# Mutating a minibinder against DarP

The surface this binder covers on DarP, the dual-action ribosomal maturation protein from Pseudomonadota, is made of helices and the short loops beside them. It mixes exposed hydrophobic side chains with acidic and basic ones.

Target sequence: MAQSDPVDQPASPSKTQRKRASAELQALGEELTLLSIEQLEQFQLPEPLLDAVLAARRIAKFGARRRQHQYIGRLMHEVDAGAIAARLDALRGKSREANAYLHRLERWRERLLTDDTAFAELVHRYSDADSQRLRQLVRTARLEQEQSRPPRASRALFQALKALIPERE

Starting minibinder, 70 residues: MKEPKFKSYEEIKAYFDYIAEDPELAEQGPIYLLQLAAILRELIKRGQLTEEQADRFAEKLLQAYFDGLE

Backbone model:
């Protein structure tokens, strides 16, 4: 029984590429586990996938949760994951902007805590800002982080940014 | 997220227990929760937490997060 030598053969899809695609499906499934029950019901997921996602919500231990996410990722291969991603986007029509908004708030907080120029930019862009209060929150939050203290001022800063920065514009 | 430089288990515990006690944790969004989980994984990798210790913090965080979604 003769077999040909694989010489000068162009690269086919590698196991690394398959692992990357599987990791992307696992990440999508992981996001599903953080949705509310009401949101999940609107997805009309196949029963095996829905059951696996709901089970993951009850698992907090890192090892067990990781294995559940791997299982969810395998189930994602058996469904149209592109359709699920598209339905997630469609279901989150107005909430897509809300999710982007939360990202902008977190980026502002991070910049305020690490970049000395961010505060002036914030106050310039949002003229309604309470500069005295915000400056104190930023100063205290930086101290909390430097001293590894509970992030009380950092949390208050996030809420202050949420009140200041409009969701749209 | 820029993670704090924790010097002891007591600092880690104070940090994560405070966050888990926030009744508005869910309002900071799911990405924040994923970032917190990433910090816990890094602390395990660096030997600053055991897996059992990290499990305990993760359980509190997830409970507080999902309670806030109700």

All structures and changes in binding described here come from computation, and none was measured in the lab. Each step mutates the working design, the best variant so far, and is judged against it.

## Step 1: E27K+L33M

Binder Glu27 lies in a loop and Leu33 in helix 2. The starting design has no reliable placement on DarP, so neither has contacts to assign. Against that start, E27K+L33M likely wins on predicted binding, by a wide margin.

Lys27 makes a backbone hydrogen bond to target Asn99 and rests against target Leu102, while Met33 meets target Leu34. Holding two separate patches may settle the binder's orientation, though this step cannot divide the credit. Both mutations enter the working design.

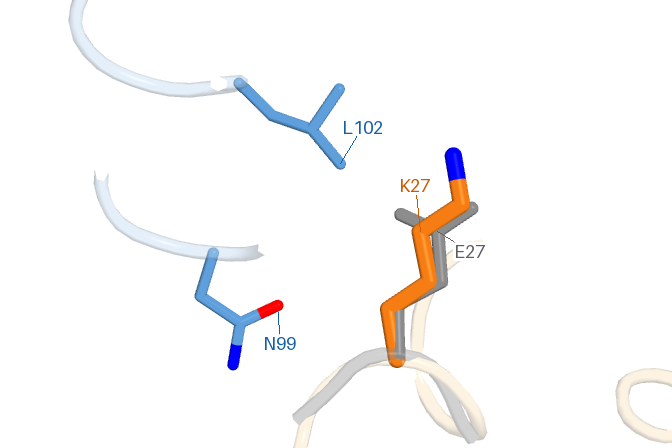
E27K near target Asn99 and Leu102, with the old binder laid onto the new pose, the old side chain gray, the new one orange and target residues blue. In every panel, a dashed line is a polar contact in that particular model; only those that persist from model to model count as bonds in the text.

## Step 2: L62V

Binder Leu62, in helix 3, lies against target Ala60 and Arg65. In the L62V variant, the predicted association is much weaker than in the working design.

Val62 only grazes target Arg57. Valine is shorter and less comfortable in a helix, and probably cannot fill the space leucine occupies. Leu62 stays.

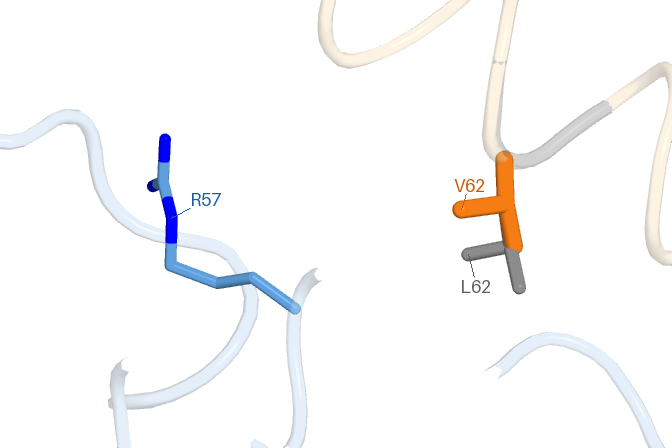
L62V with target Arg57, the old binder superposed on the new pose.

## Step 3: I31E

In helix 2, binder Ile31 leans on target Glu31. With I31E, the modelled binder appears to hold DarP less tightly.

The new glutamate forms a salt bridge with target Arg92, which presumably fails to repay the lost packing and the cost of bringing two acids together. Isoleucine is kept.

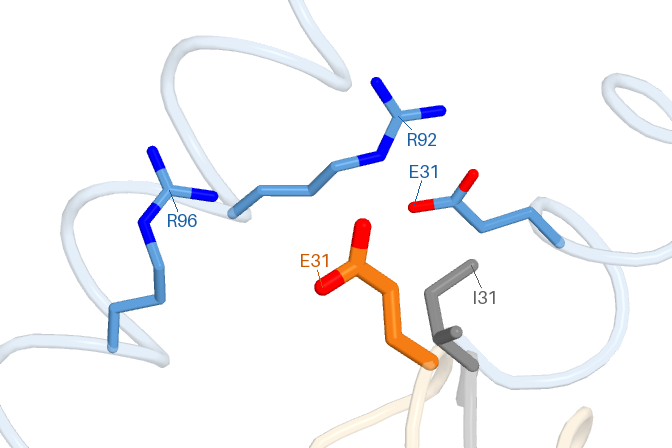
I31E among target Glu31, Arg92 and Arg96.

## Step 4: E70Q

Glu70, the binder's last residue, brushes target Ser36, Ile37 and Arg57. After E70Q, the binder is predicted to end up binding worse.

Gln70 makes no lasting contact. Removing the charge may cost a loose attraction to target Arg57, although such light contacts are thin evidence. The mutation is dropped.

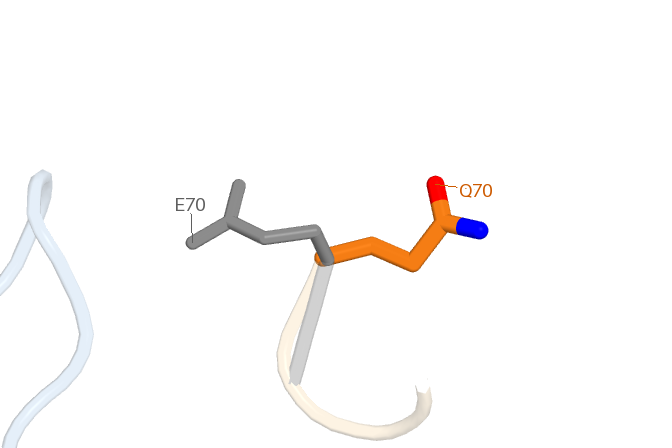
E70Q with the old binder laid onto the new pose and no target residue near enough to draw.

## Step 5: L34V

The binder's Leu34, in helix 2, sits against target Glu31 and the target's own Leu34. When L34V is modelled, the complex is destabilized.

Val34 contacts target Glu30 instead. The likely cost is the lost hydrophobic contact between the two leucines, and the working design is unchanged.

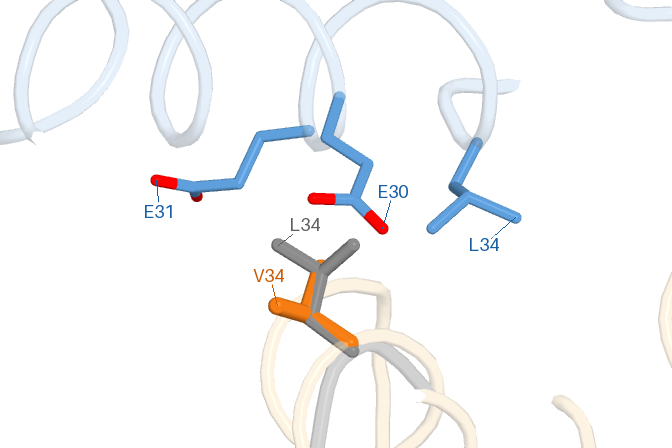
L34V with target Glu30, Glu31 and Leu34, the old binder overlaid on the new pose.

## Step 6: E59H

Binder Glu59, in helix 3, touches target Ala60. Against the working design, E59H likely loses on predicted binding.

His59 touches the same alanine, so the contacts do not explain the loss. Glutamate may simply better suit a target region that carries Lys61 and Arg65, and it is retained.

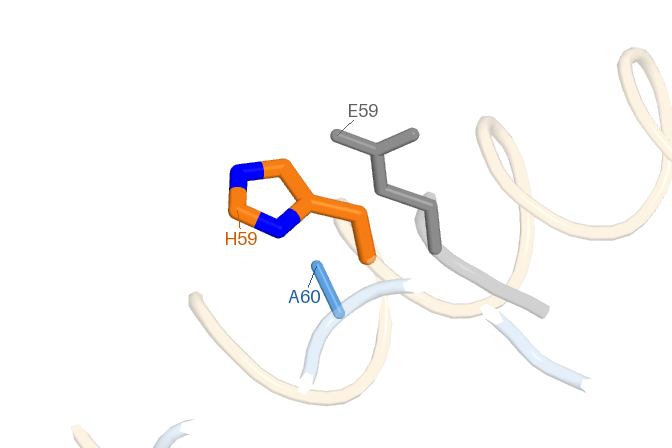
E59H beside target Ala60.

## Step 7: K27Q+L69K

Binder Lys27 engages target Asn99 and Leu102, while Leu69, at the end of helix 3, covers target Ser36. With K27Q+L69K, the binder is predicted to bind far less tightly.

Gln27 has no stable partner, and Lys69 only skims target Leu34, Ser36 and Gln39. Binder Pro30 also loses target Glu31, and binder Leu62 loses target Ala60. The interface seems to loosen broadly, but neither mutation can be blamed alone. Both are discarded.

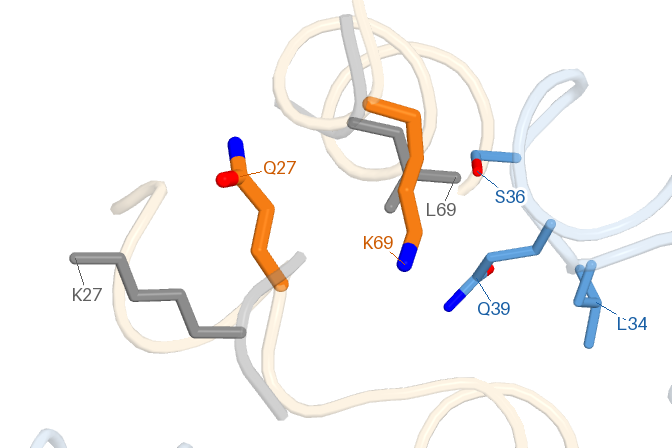
K27Q+L69K with target Leu34, Ser36 and Gln39, the old binder superposed on the new pose.

## Step 8: A37S+L40A

Both positions in binder helix 2 face target Phe62, with Ala37 just reaching the ring and Leu40 pressing against it. With A37S+L40A, computed binding ends up much worse.

The binder no longer has a dependable placement. A polar serine and a shortened side chain together probably strip hydrophobic cover from the ring. Neither is carried forward.

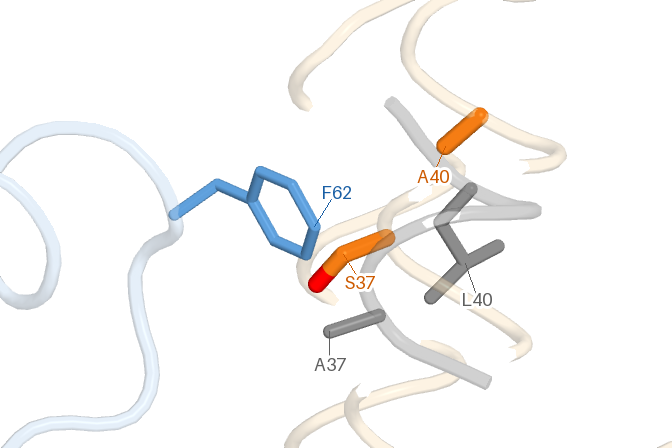
A37S+L40A around target Phe62, the variant laid onto the earlier design's pose.

## Step 9: L34Y

This step returns to binder Leu34, which contacts target Glu31 and Leu34. When L34Y is modelled, the complex is strongly destabilized.

No convincing arrangement emerges, so there are no new contacts to read. Tyrosine may be too bulky, and since the smaller valine also loses, the site seems to select for leucine's shape. Leucine remains.

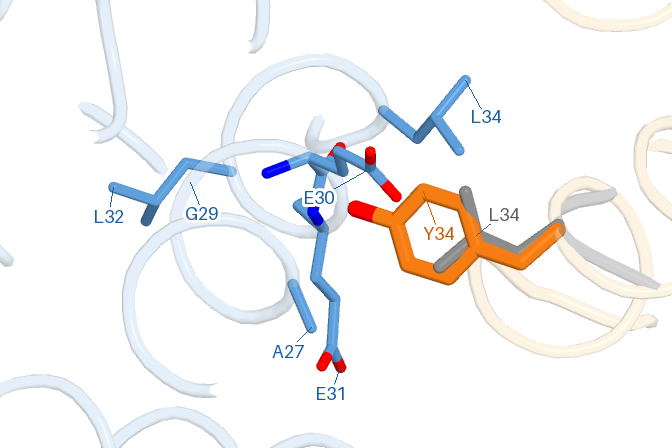
L34Y placed on the earlier pose, with target Ala27, Gly29, Glu30, Glu31, Leu32 and Leu34.

## Step 10: Y65I+L69N

In binder helix 3, Tyr65 lies on target Leu34 and hydrogen-bonds to its backbone, while Leu69 meets target Ser36. Against the working design, Y65I+L69N likely loses heavily on predicted binding.

The binder's position becomes uncertain. Isoleucine cannot supply tyrosine's hydrogen bond, and asparagine makes a nonpolar contact polar. Either could be responsible, and both are set aside.

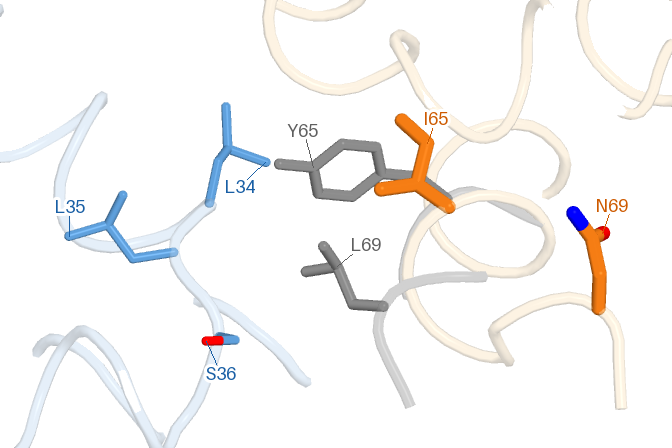
Y65I+L69N placed on the earlier pose, with target Leu34, Leu35 and Ser36.

## Step 11: K27E

Binder Lys27, which contacts target Asn99 and Leu102, reverts to glutamate while Met33 stays. In the K27E variant, the expected interaction is weaker than in the working design.

Glu27 trades those contacts for a salt bridge with target Lys162, apparently a poor exchange. Lys27 therefore earns some credit for step 1 and is kept. Met33 probably contributes too, since this variant has a defined placement and differs from the start only there.

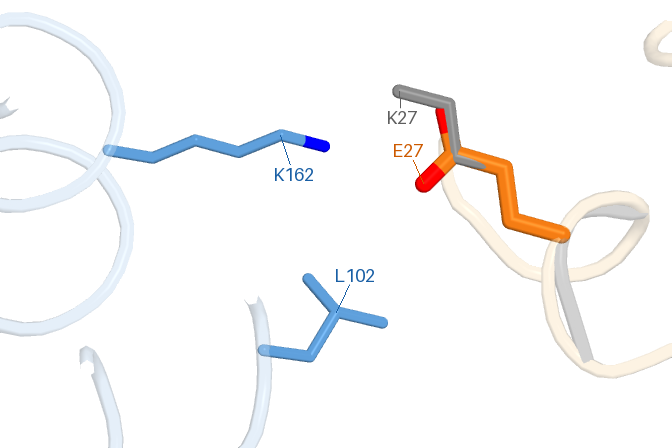
K27E with target Leu102 and Lys162, the old binder overlaid on the new pose.

## Step 12: P30I+D55L

Binder Pro30, early in helix 2, rests on target Glu31 and Leu34. Binder Asp55, in helix 3, contacts target Lys61 and hydrogen-bonds to the backbone of target Phe62. With P30I+D55L, the modelled binder appears to bind much less tightly.

It cannot be placed with confidence. Leucine cannot replace aspartate's polar interactions, and removing proline may reshape the start of helix 2, but the two effects cannot be separated. Neither mutation is kept.

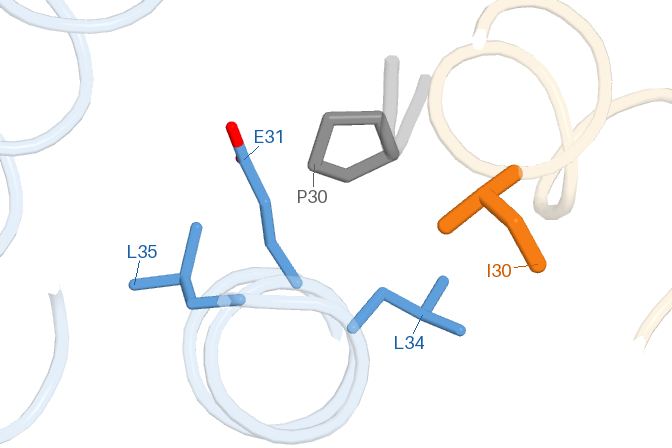
P30I with target Glu31, Leu34 and Leu35, the variant laid onto the earlier pose.

## Step 13: L69T

Binder Leu69, the partner of target Ser36, now changes alone. With L69T, predicted binding ends up far worse.

Thr69 hardly reaches the serine. A sizeable nonpolar side chain seems necessary here, which would also fit the losses of the pairs containing Lys69 and Asn69. Leu69 stays.

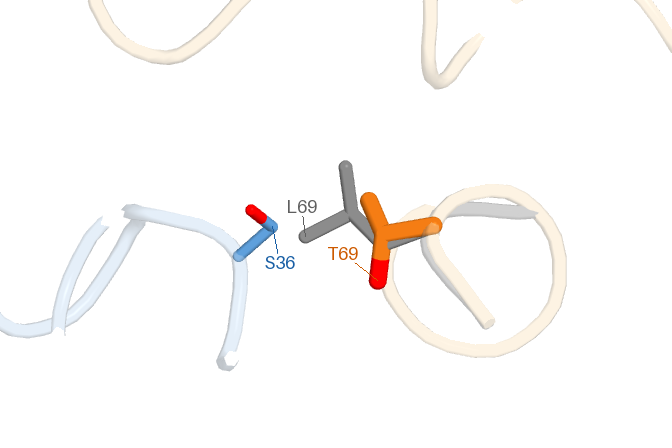
L69T beside target Ser36, the old binder superposed on the new pose.

## Step 14: L34F+F66S

Binder Leu34 contacts target Glu31 and Leu34, and binder Phe66, in helix 3, lies against target Leu34 and Arg57. When L34F+F66S is modelled, the complex is greatly destabilized.

There is no trustworthy bound arrangement. Both mutations alter the packing around target Leu34, one perhaps crowding it and the other leaving a gap, and their shares are unknown. Both are dropped.

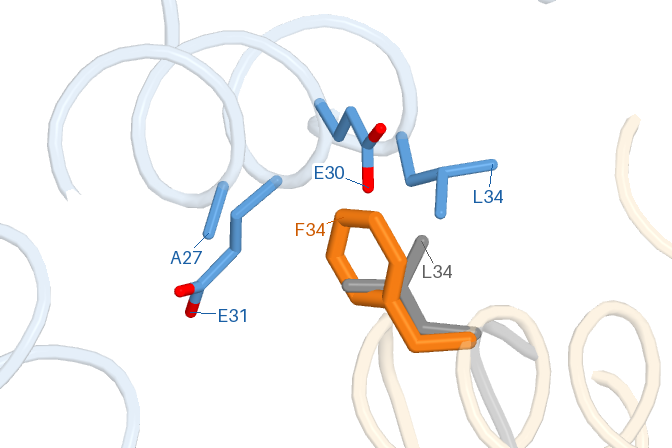
L34F placed on the earlier pose, with target Ala27, Glu30, Glu31 and Leu34.

## Step 15: F66R

Here only binder Phe66 changes, at its contact with target Leu34 and Arg57. Against the working design, F66R likely loses on predicted binding by a large margin.

The binder finds no settled position. Arginine would put a positive charge beside target Arg57 and, like serine, remove a hydrophobic ring from target Leu34. That plausibly explains the loss, and Phe66 is retained.

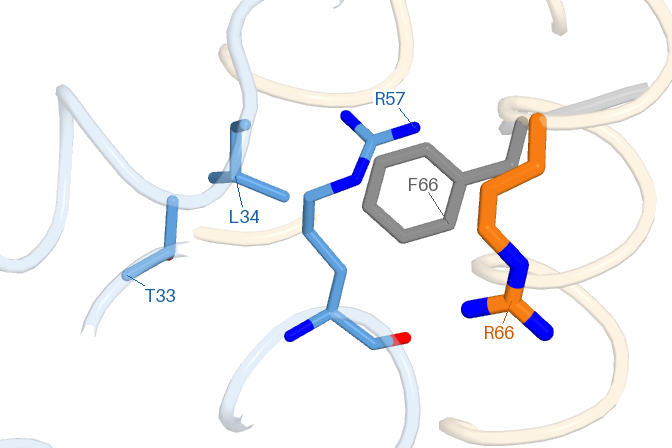
F66R placed on the earlier pose, with target Thr33, Leu34 and Arg57.

## Step 16: A37L

Binder Ala37, in helix 2, makes only glancing contact with target Phe62. In the A37L variant, the predicted association is stronger than in the working design.

Leu37 now packs against the ring. Binder Met33 loses target Leu34 and binder Leu62 loses target Arg65, but better burial of the phenylalanine apparently outweighs both. A37L joins the working design.

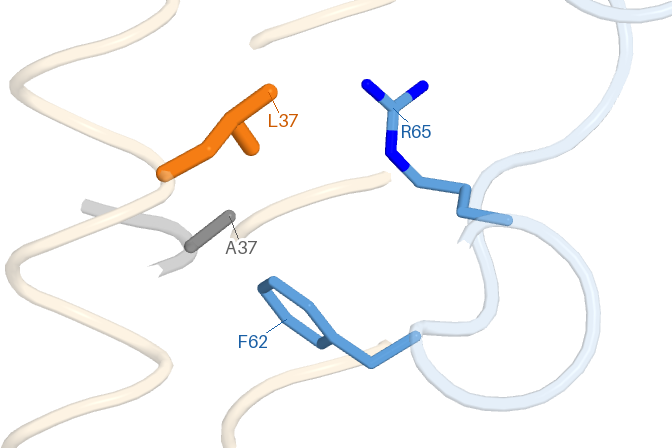
A37L with target Phe62 and Arg65.

## The design with E27K+L33M+A37L

The best design of the series carries these three mutations and is predicted to bind far better than the start, with a confidently modelled interface.

Final sequence: MKEPKFKSYEEIKAYFDYIAEDPELAKQGPIYMLQLLAILRELIKRGQLTEEQADRFAEKLLQAYFDGLE

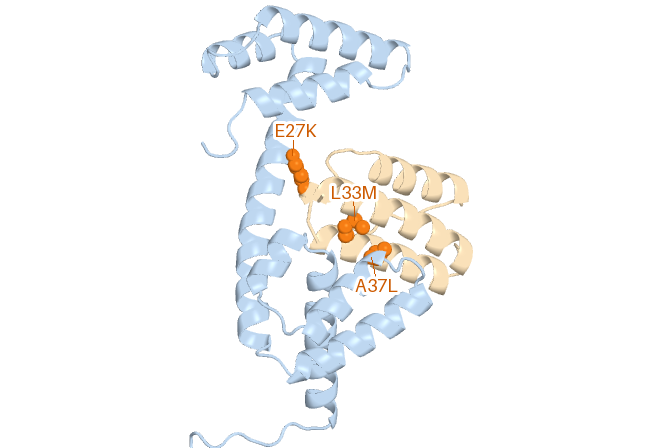
The whole final complex, with the target pale blue, the binder pale orange and side chains that differ from the start as orange spheres.

## What DarP wants from a binder

The predictions favor hydrophobic cover for two target residues, Leu34 and Phe62. Around target Leu34, the binder supplies Pro30, a leucine at 34 and the rings of Tyr65 and Phe66, with the tyrosine also hydrogen-bonding to the backbone. Nonpolar Ile31 and Leu69 extend this patch to target Glu31 and Ser36.

Target Phe62 is surrounded by binder Leu37, Leu40, Arg41, Ile44, Ala54 and Ala58, with leucine preferred over alanine at 37. Binder Asp55 hydrogen-bonds to its backbone, while Glu59 and Leu62 cover target Ala60. Support for binder Pro30, Leu40, Asp55 and Tyr65 comes only from contacts and paired mutations.

At the edges, the predictions favor glutamate at binder positions 59 and 70 and lysine at 27, although neither Lys27 nor Glu70 is among the final design's firm contacts. Binder Glu24 forms a salt bridge with target Lys162.

They disfavor shortening the binder's leucines at 34, 62 and 69, putting an aromatic ring at 34, placing a positive charge at 66, and giving up existing packing for a salt bridge at 27 or 31.